Biochemist: The target is a phage tail assembly protein from Nitrosomonadales.

Target sequence: MAFKLAVSETYPHAVIVQLPGEKTPRKLELDFYRLSQAQLTDLSARSRAGEIDDKQFGREVVAGWSGKAVTDEAGDAIEFSASALEQLLEVYPVPASIVTAFYESIGGAKQKN

Starting minibinder: QSAEEAIAEYAGGNEILYAKLIMQMDNFVDYMRENYAPDASDEELREKFAEYLANRRKALEEQ

This is the structural model for those sequences.
Amino acid sequence: MAFKLAVSETYPHAVIVQLPGEKTPRKLELDFYRLSQAQLTDLSARSRAGEIDDKQFGREVVAGWSGKAVTDEAGDAIEFSASALEQLLEVYPVPASIVTAFYESIGGAKQKN
Amino acid sequence: QSAEEAIAEYAGGNEILYAKLIMQMDNFVDYMRENYAPDASDEELREKFAEYLANRRKALEEQ
Repeated sequence: MAFKLAVSETYPHAVIVQLPGEKTPRKLELDFYRLSQAQLTDLSARSRAGEIDDKQFGREVVAGWSGKAVTDEAGDAIEFSASALEQLLEVYPVPASIVTAFYESIGGAKQKN
Repeated sequence: QSAEEAIAEYAGGNEILYAKLIMQMDNFVDYMRENYAPDASDEELREKFAEYLANRRKALEEQ
């Protein structure tokens, strides 16, 4: 019944990535920034206007990841960094998948219909 | 059901998500023709995108 004022700056969300040629979608657990309404409006306007592409969108909404959310070929965890994020964003269709997942994460109540 | 109808159903009335998915489908068609299926028609590739979208929904439901 009580509503706690949300104070977390980030939140985890699963990004489902369907790589071409693979049968089963992969799950990518990322931490997203909890954007204010003003920040969300600005991001969406710039994206709609073509001022940012999906890679830049990803740079602006992904705050991090933890554990073995991202691993190298040997299965060892790759720690979050700007460089690691750039490598992740170069994998088609990860940037587009992040955009979709981000809007699902903020509009999830609508999707519960 | 057309691929656009599948996208509309997936977006559930979210206009921003719908617009993004339409753009993603167009990019997917170009990417797949260039890299995997040079002889595929637009219709075939749009149907493949809709299949991937259904796979995404199924994966989310099974978590």

Structural biologist: All structures and binding changes here are computed predictions, not laboratory measurements.

Biochemist: Binder Y10, in helix 1, hydrogen-bonds to and rests against target E104. How does Y10R compare with the starting design, our parent?

Structural biologist: It probably underperforms by a wide margin. No reliable pose emerges. Arginine could pair with glutamate, but apparently cannot replace the ring and its hydroxyl.

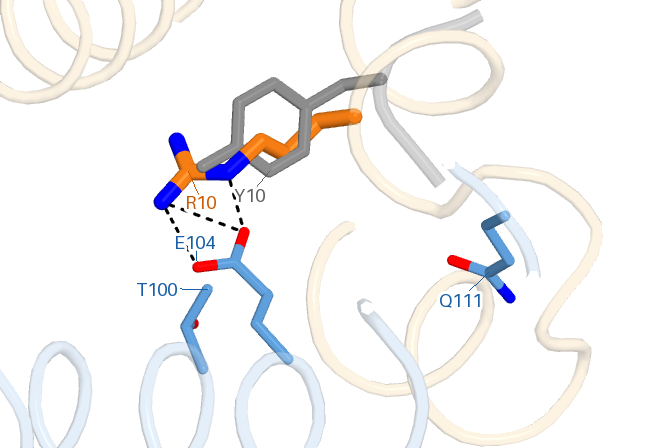
Y10R near target T100 and E104, with the old side chain gray, the new one orange and target residues blue. Dashes in these pictures mark polar contacts in a single prediction; some don't hold up in repeat predictions, and the text doesn't count them.

Biochemist: Binder Y31, in helix 2, contacts target P20 and Y92, while Y52, in helix 3, meets target Q18. Should Y31W/Y52I be avoided?

Structural biologist: Yes, predicted binding drops sharply. The docking becomes uncertain. Tryptophan may be too bulky, but either edit could be responsible.

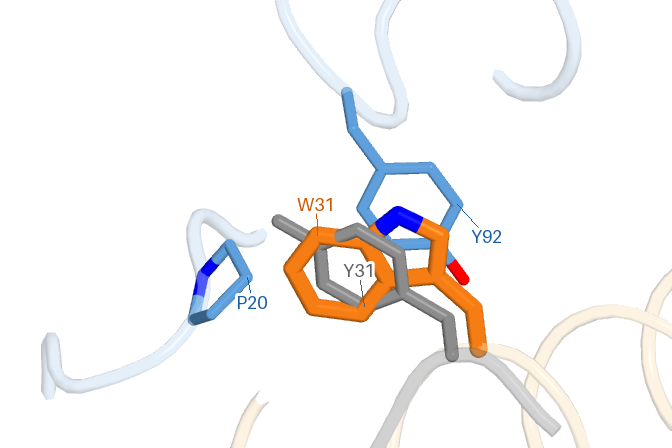
Y31W near target P20 and Y92.

Biochemist: Does Y31Q alone, changing that ring against target P20 and Y92, outperform the parent?

Structural biologist: No, it is expected to do far worse. There is no dependable pose. Proline and tyrosine pack well against aromatic rings, and a flexible amide is probably a poor substitute.

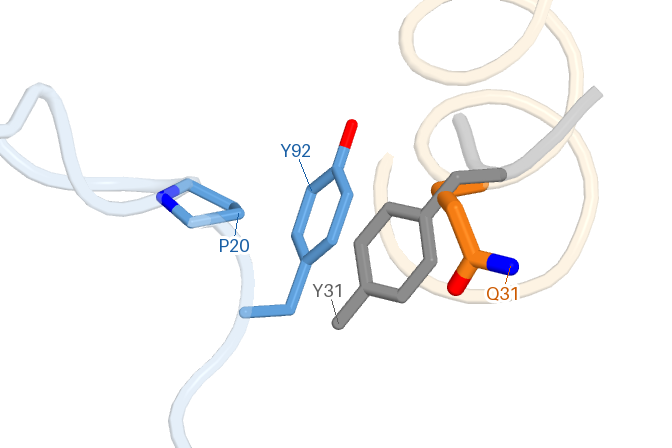
Y31Q near target P20 and Y92.

Biochemist: Binder I16, in helix 2, leans on target Y103. What is the consequence of I16A?

Structural biologist: Reduced binding is predicted. Alanine still touches Y103, and binder L17 now reaches it too, but a methyl group probably covers less of that ring.

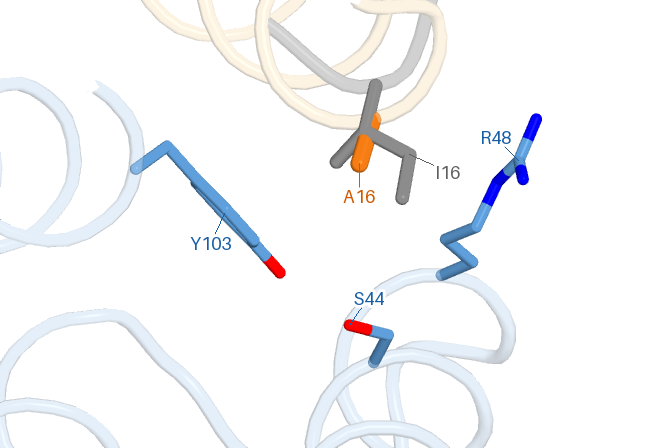
I16A with target S44, R48 and Y103.

Biochemist: In the binder, F28 grazes target Y92, and Y31 sits against Y92 and P20. Does F28L/Y31K strengthen binding?

Structural biologist: No, modelled binding gets much weaker. The binder has no trustworthy placement. Losing the Y31 ring may again matter, though F28L could contribute.

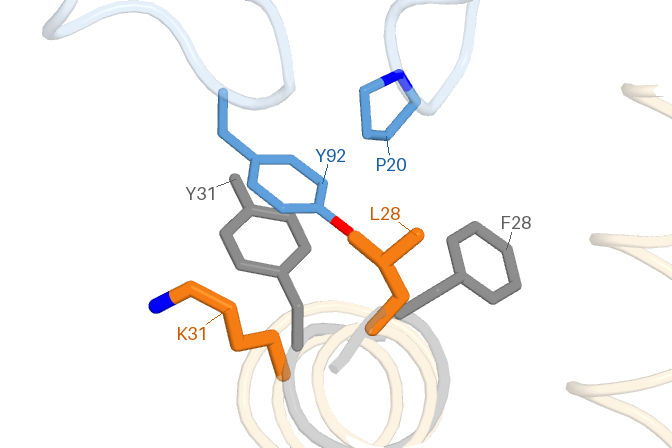
F28L/Y31K laid onto the parent's pose, near target P20 and Y92.

Biochemist: Binder N55, in helix 3, only brushes target Q18 and P25. How does N55D compare?

Structural biologist: It probably underperforms the parent. Its pose is uncertain, and such faint original contacts don't explain the loss.

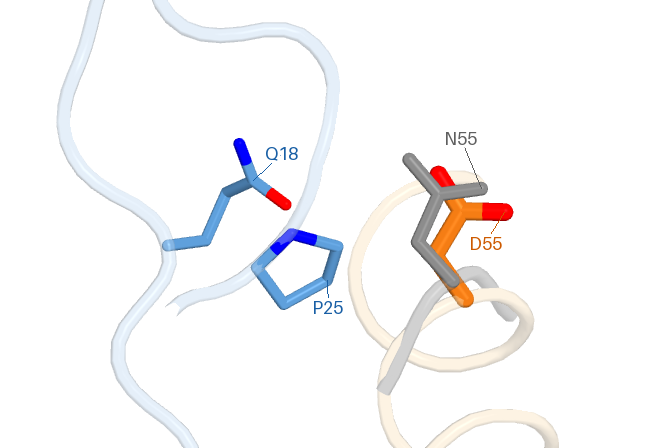
N55D near target Q18 and P25.

Biochemist: Binder Y36, in helix 2, lies against target P20. Should Y36E be avoided?

Structural biologist: Yes, computed binding drops. Glutamate hardly reaches P20, and this loop proline presumably prefers a flat ring to a charged group.

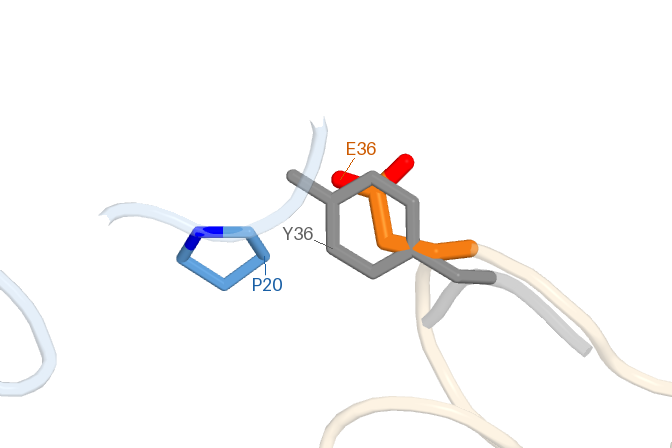
Y36E beside target P20.

Biochemist: Binder I16 contacts target Y103, and neighboring L17 contacts target T100. Does I16F/L17T outperform the parent?

Structural biologist: No, it falls far behind in the predictions. No convincing complex forms. Phenylalanine might crowd the site, or threonine, shorter and less suited to helices, might weaken the packing.

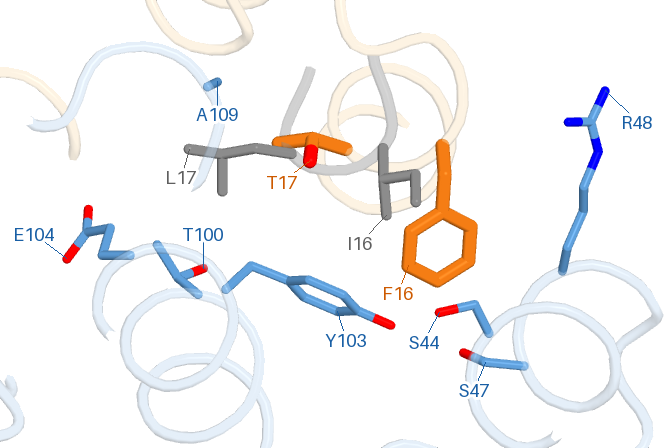
I16F/L17T near target T100, Y103 and E104.

Biochemist: Binder L21 skims target T100. Binder R56, in helix 3, forms a salt bridge with target E104, hydrogen-bonds to the backbone of target I16, and lies against that residue and T100. What follows from L21F/R56M?

Structural biologist: Greatly reduced predicted binding. The pose is unresolved. Methionine cannot reproduce arginine's polar bonds, a plausible cause, although L21F is not tested separately.

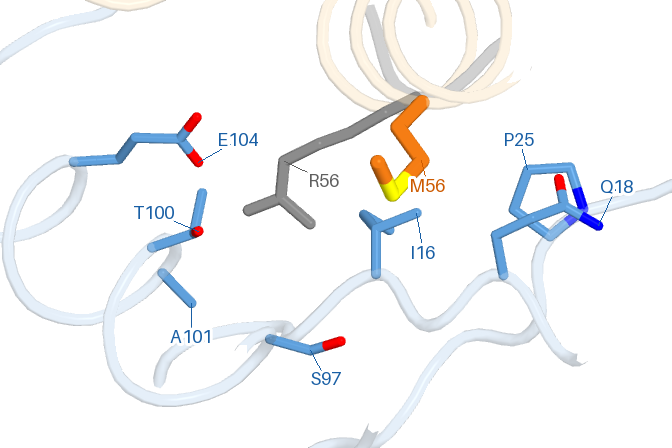
R56M near target I16, T100 and E104.

Biochemist: R56Y/Q63A changes that same arginine and the binder's terminal glutamine, which touches and hydrogen-bonds to target K27. Does it strengthen binding?

Structural biologist: No, binding is expected to weaken greatly. The docking is again unreliable. Both R56 replacements remove the charge facing E104, which suggests it matters, but each comes with another edit.

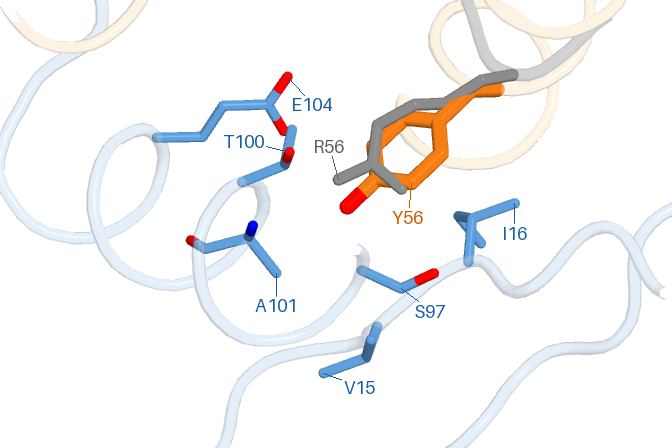
R56Y near target I16, T100 and E104.

Biochemist: Binder K20, in helix 2, hydrogen-bonds to target S47 and contacts V99. How does K20H compare?

Structural biologist: It probably outperforms the parent, and it becomes the new one. Histidine keeps the V99 contact, although the S47 bond disappears, as does binder Q24's bond to the target A96 backbone. A compact ring may fit better than flexible lysine, but the contacts don't explain the gain.

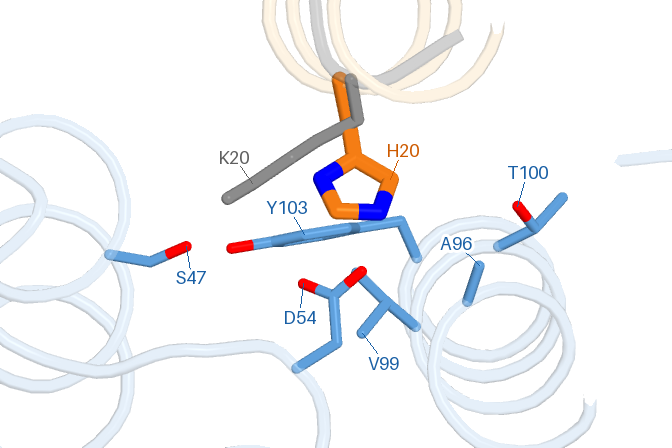
K20H with target S47, V99 and Y103.

Biochemist: Binder I16 still rests on target Y103, while A19, also in helix 2, has no lasting target contact. Should I16L/A19D be avoided?

Structural biologist: No, it boosts predicted binding, and both edits carry forward. Leucine reaches target S44 and R48 as well as Y103, and aspartate forms a salt bridge with R48. Binder N14 gains a hydrogen bond to the Y103 backbone, and binder L17 adds contacts with Y103 and E104. Better shape and charge pairing may both help; neither edit is isolated.

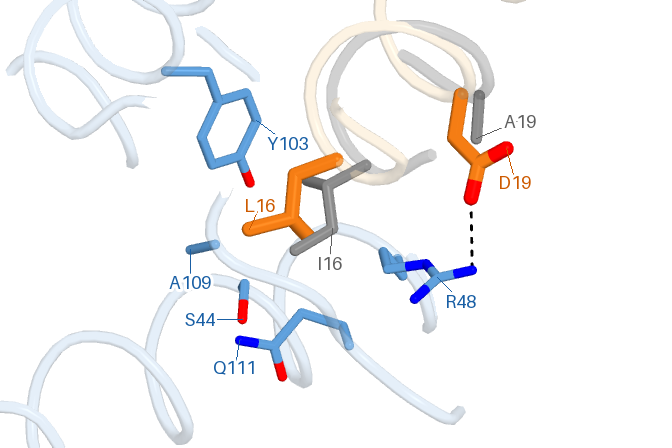
I16L/A19D with target S44, R48 and Y103.

Biochemist: Binder D19 now pairs with target R48, and nearby E15 makes no consistent target contact. Does E15R/D19T outperform this parent?

Structural biologist: No, it is modelled to underperform. Threonine touches R48 but cannot form the salt bridge, and R15 finds no stable partner. Making this stretch more positive probably suits the target's arginine poorly.

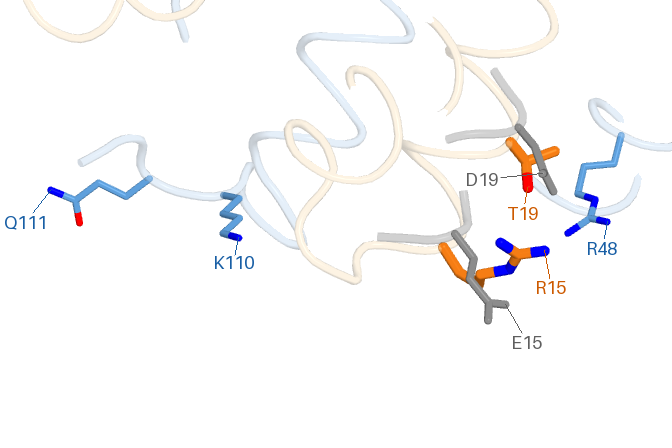
E15R/D19T near target R48.

Biochemist: Binder Y10 hydrogen-bonds to target E104, and L17 nestles against target T100, Y103 and E104. What is the consequence of Y10I/L17N?

Structural biologist: Much weaker binding is predicted. No credible pose remains. Isoleucine lacks tyrosine's hydroxyl, and asparagine puts a polar group into a packed spot, so either could be costly.

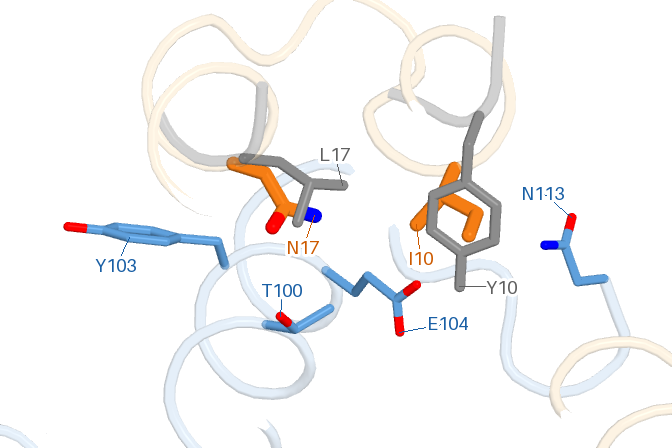
Y10I/L17N near target T100, Y103 and E104.

Biochemist: L17F/L60I changes that same binder leucine and another, in helix 3, that contacts target I16. Does it strengthen binding?

Structural biologist: No, computed binding gets far weaker. Phenylalanine keeps the leucine's partners, but I60 only grazes target I16 and E104, and binder N14 loses its bond to the Y103 backbone. Side-chain shape seems to matter beyond hydrophobicity, though the edits can't be separated.

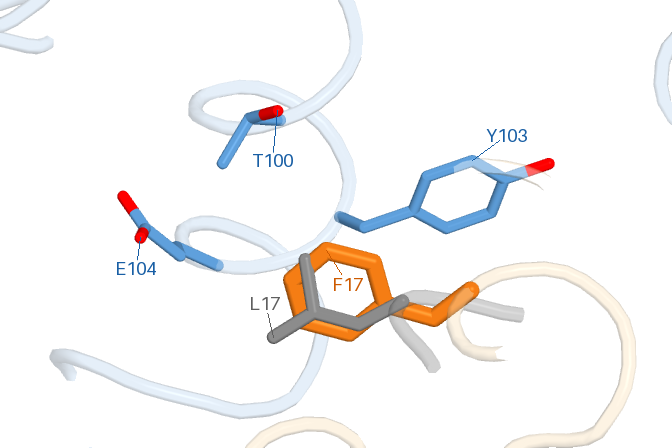
L17F against target T100, Y103 and E104.

Biochemist: Binder M23, in helix 2, has no persistent target contact, and Y52 lies against target Q18. How does M23R/Y52I compare?

Structural biologist: It probably outperforms the parent, and both edits are kept. Arginine forms a salt bridge with target D54, a plausible source of the gain, while isoleucine maintains the Q18 contact. Y52I's own effect is unknown, but its tolerance here points toward Y31W as the trouble in their earlier pairing, albeit in a different parent.

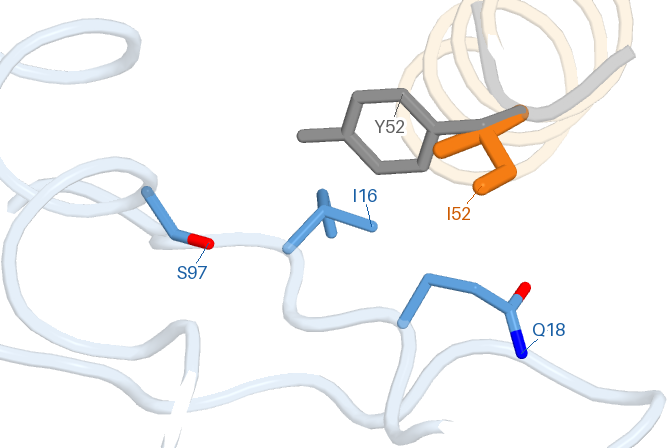
Y52I near target I16, Q18 and S97.

Biochemist: Which design is best overall?

Structural biologist: That latest variant, which carries I16L/A19D/K20H/M23R/Y52I. It is predicted to bind far better than the start, with a confidently modelled interface.

Final sequence: QSAEEAIAEYAGGNELLYDHLIRQMDNFVDYMRENYAPDASDEELREKFAEILANRRKALEEQ

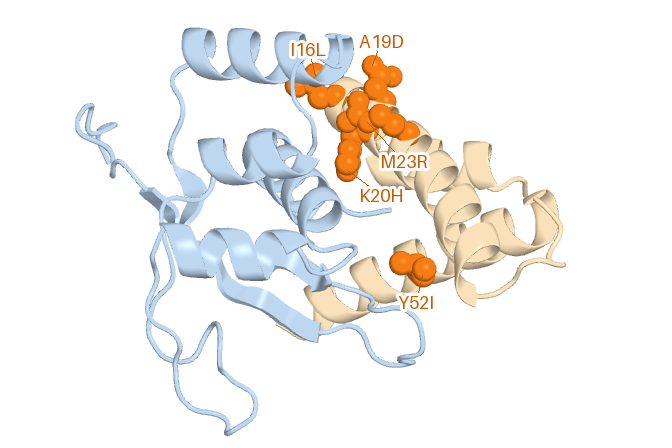
The whole final complex, with the target pale blue, the binder pale orange and side chains that differ from the start as orange spheres.

Biochemist: What does this target want from a binder?

Structural biologist: The predictions favor close packing along the target helix from A96 to E104. Binder L16 and L17 cover Y103, and N14 hydrogen-bonds to its backbone. In the final model, binder H20 lies against A96, V99, T100 and Y103, hydrogen-bonding to T100 and the A96 backbone. Binder Q24 also bonds to T100.

Around that, they favor complementary polar groups: binder Y10 and R56 for target E104, acidic E15 and D19 for target R48, and R23 for target D54. They also favor binder tyrosines at 31 and 36, against target Y92 and P20, and leucine at 60 against target I16.

On the binder, they argue against replacing Y10, Y31 or Y36, shrinking position 16 to alanine, or putting aspartate at 55. Changing L17 or R56, or losing the acids near target R48, also looks unfavorable, though that evidence comes only from paired edits.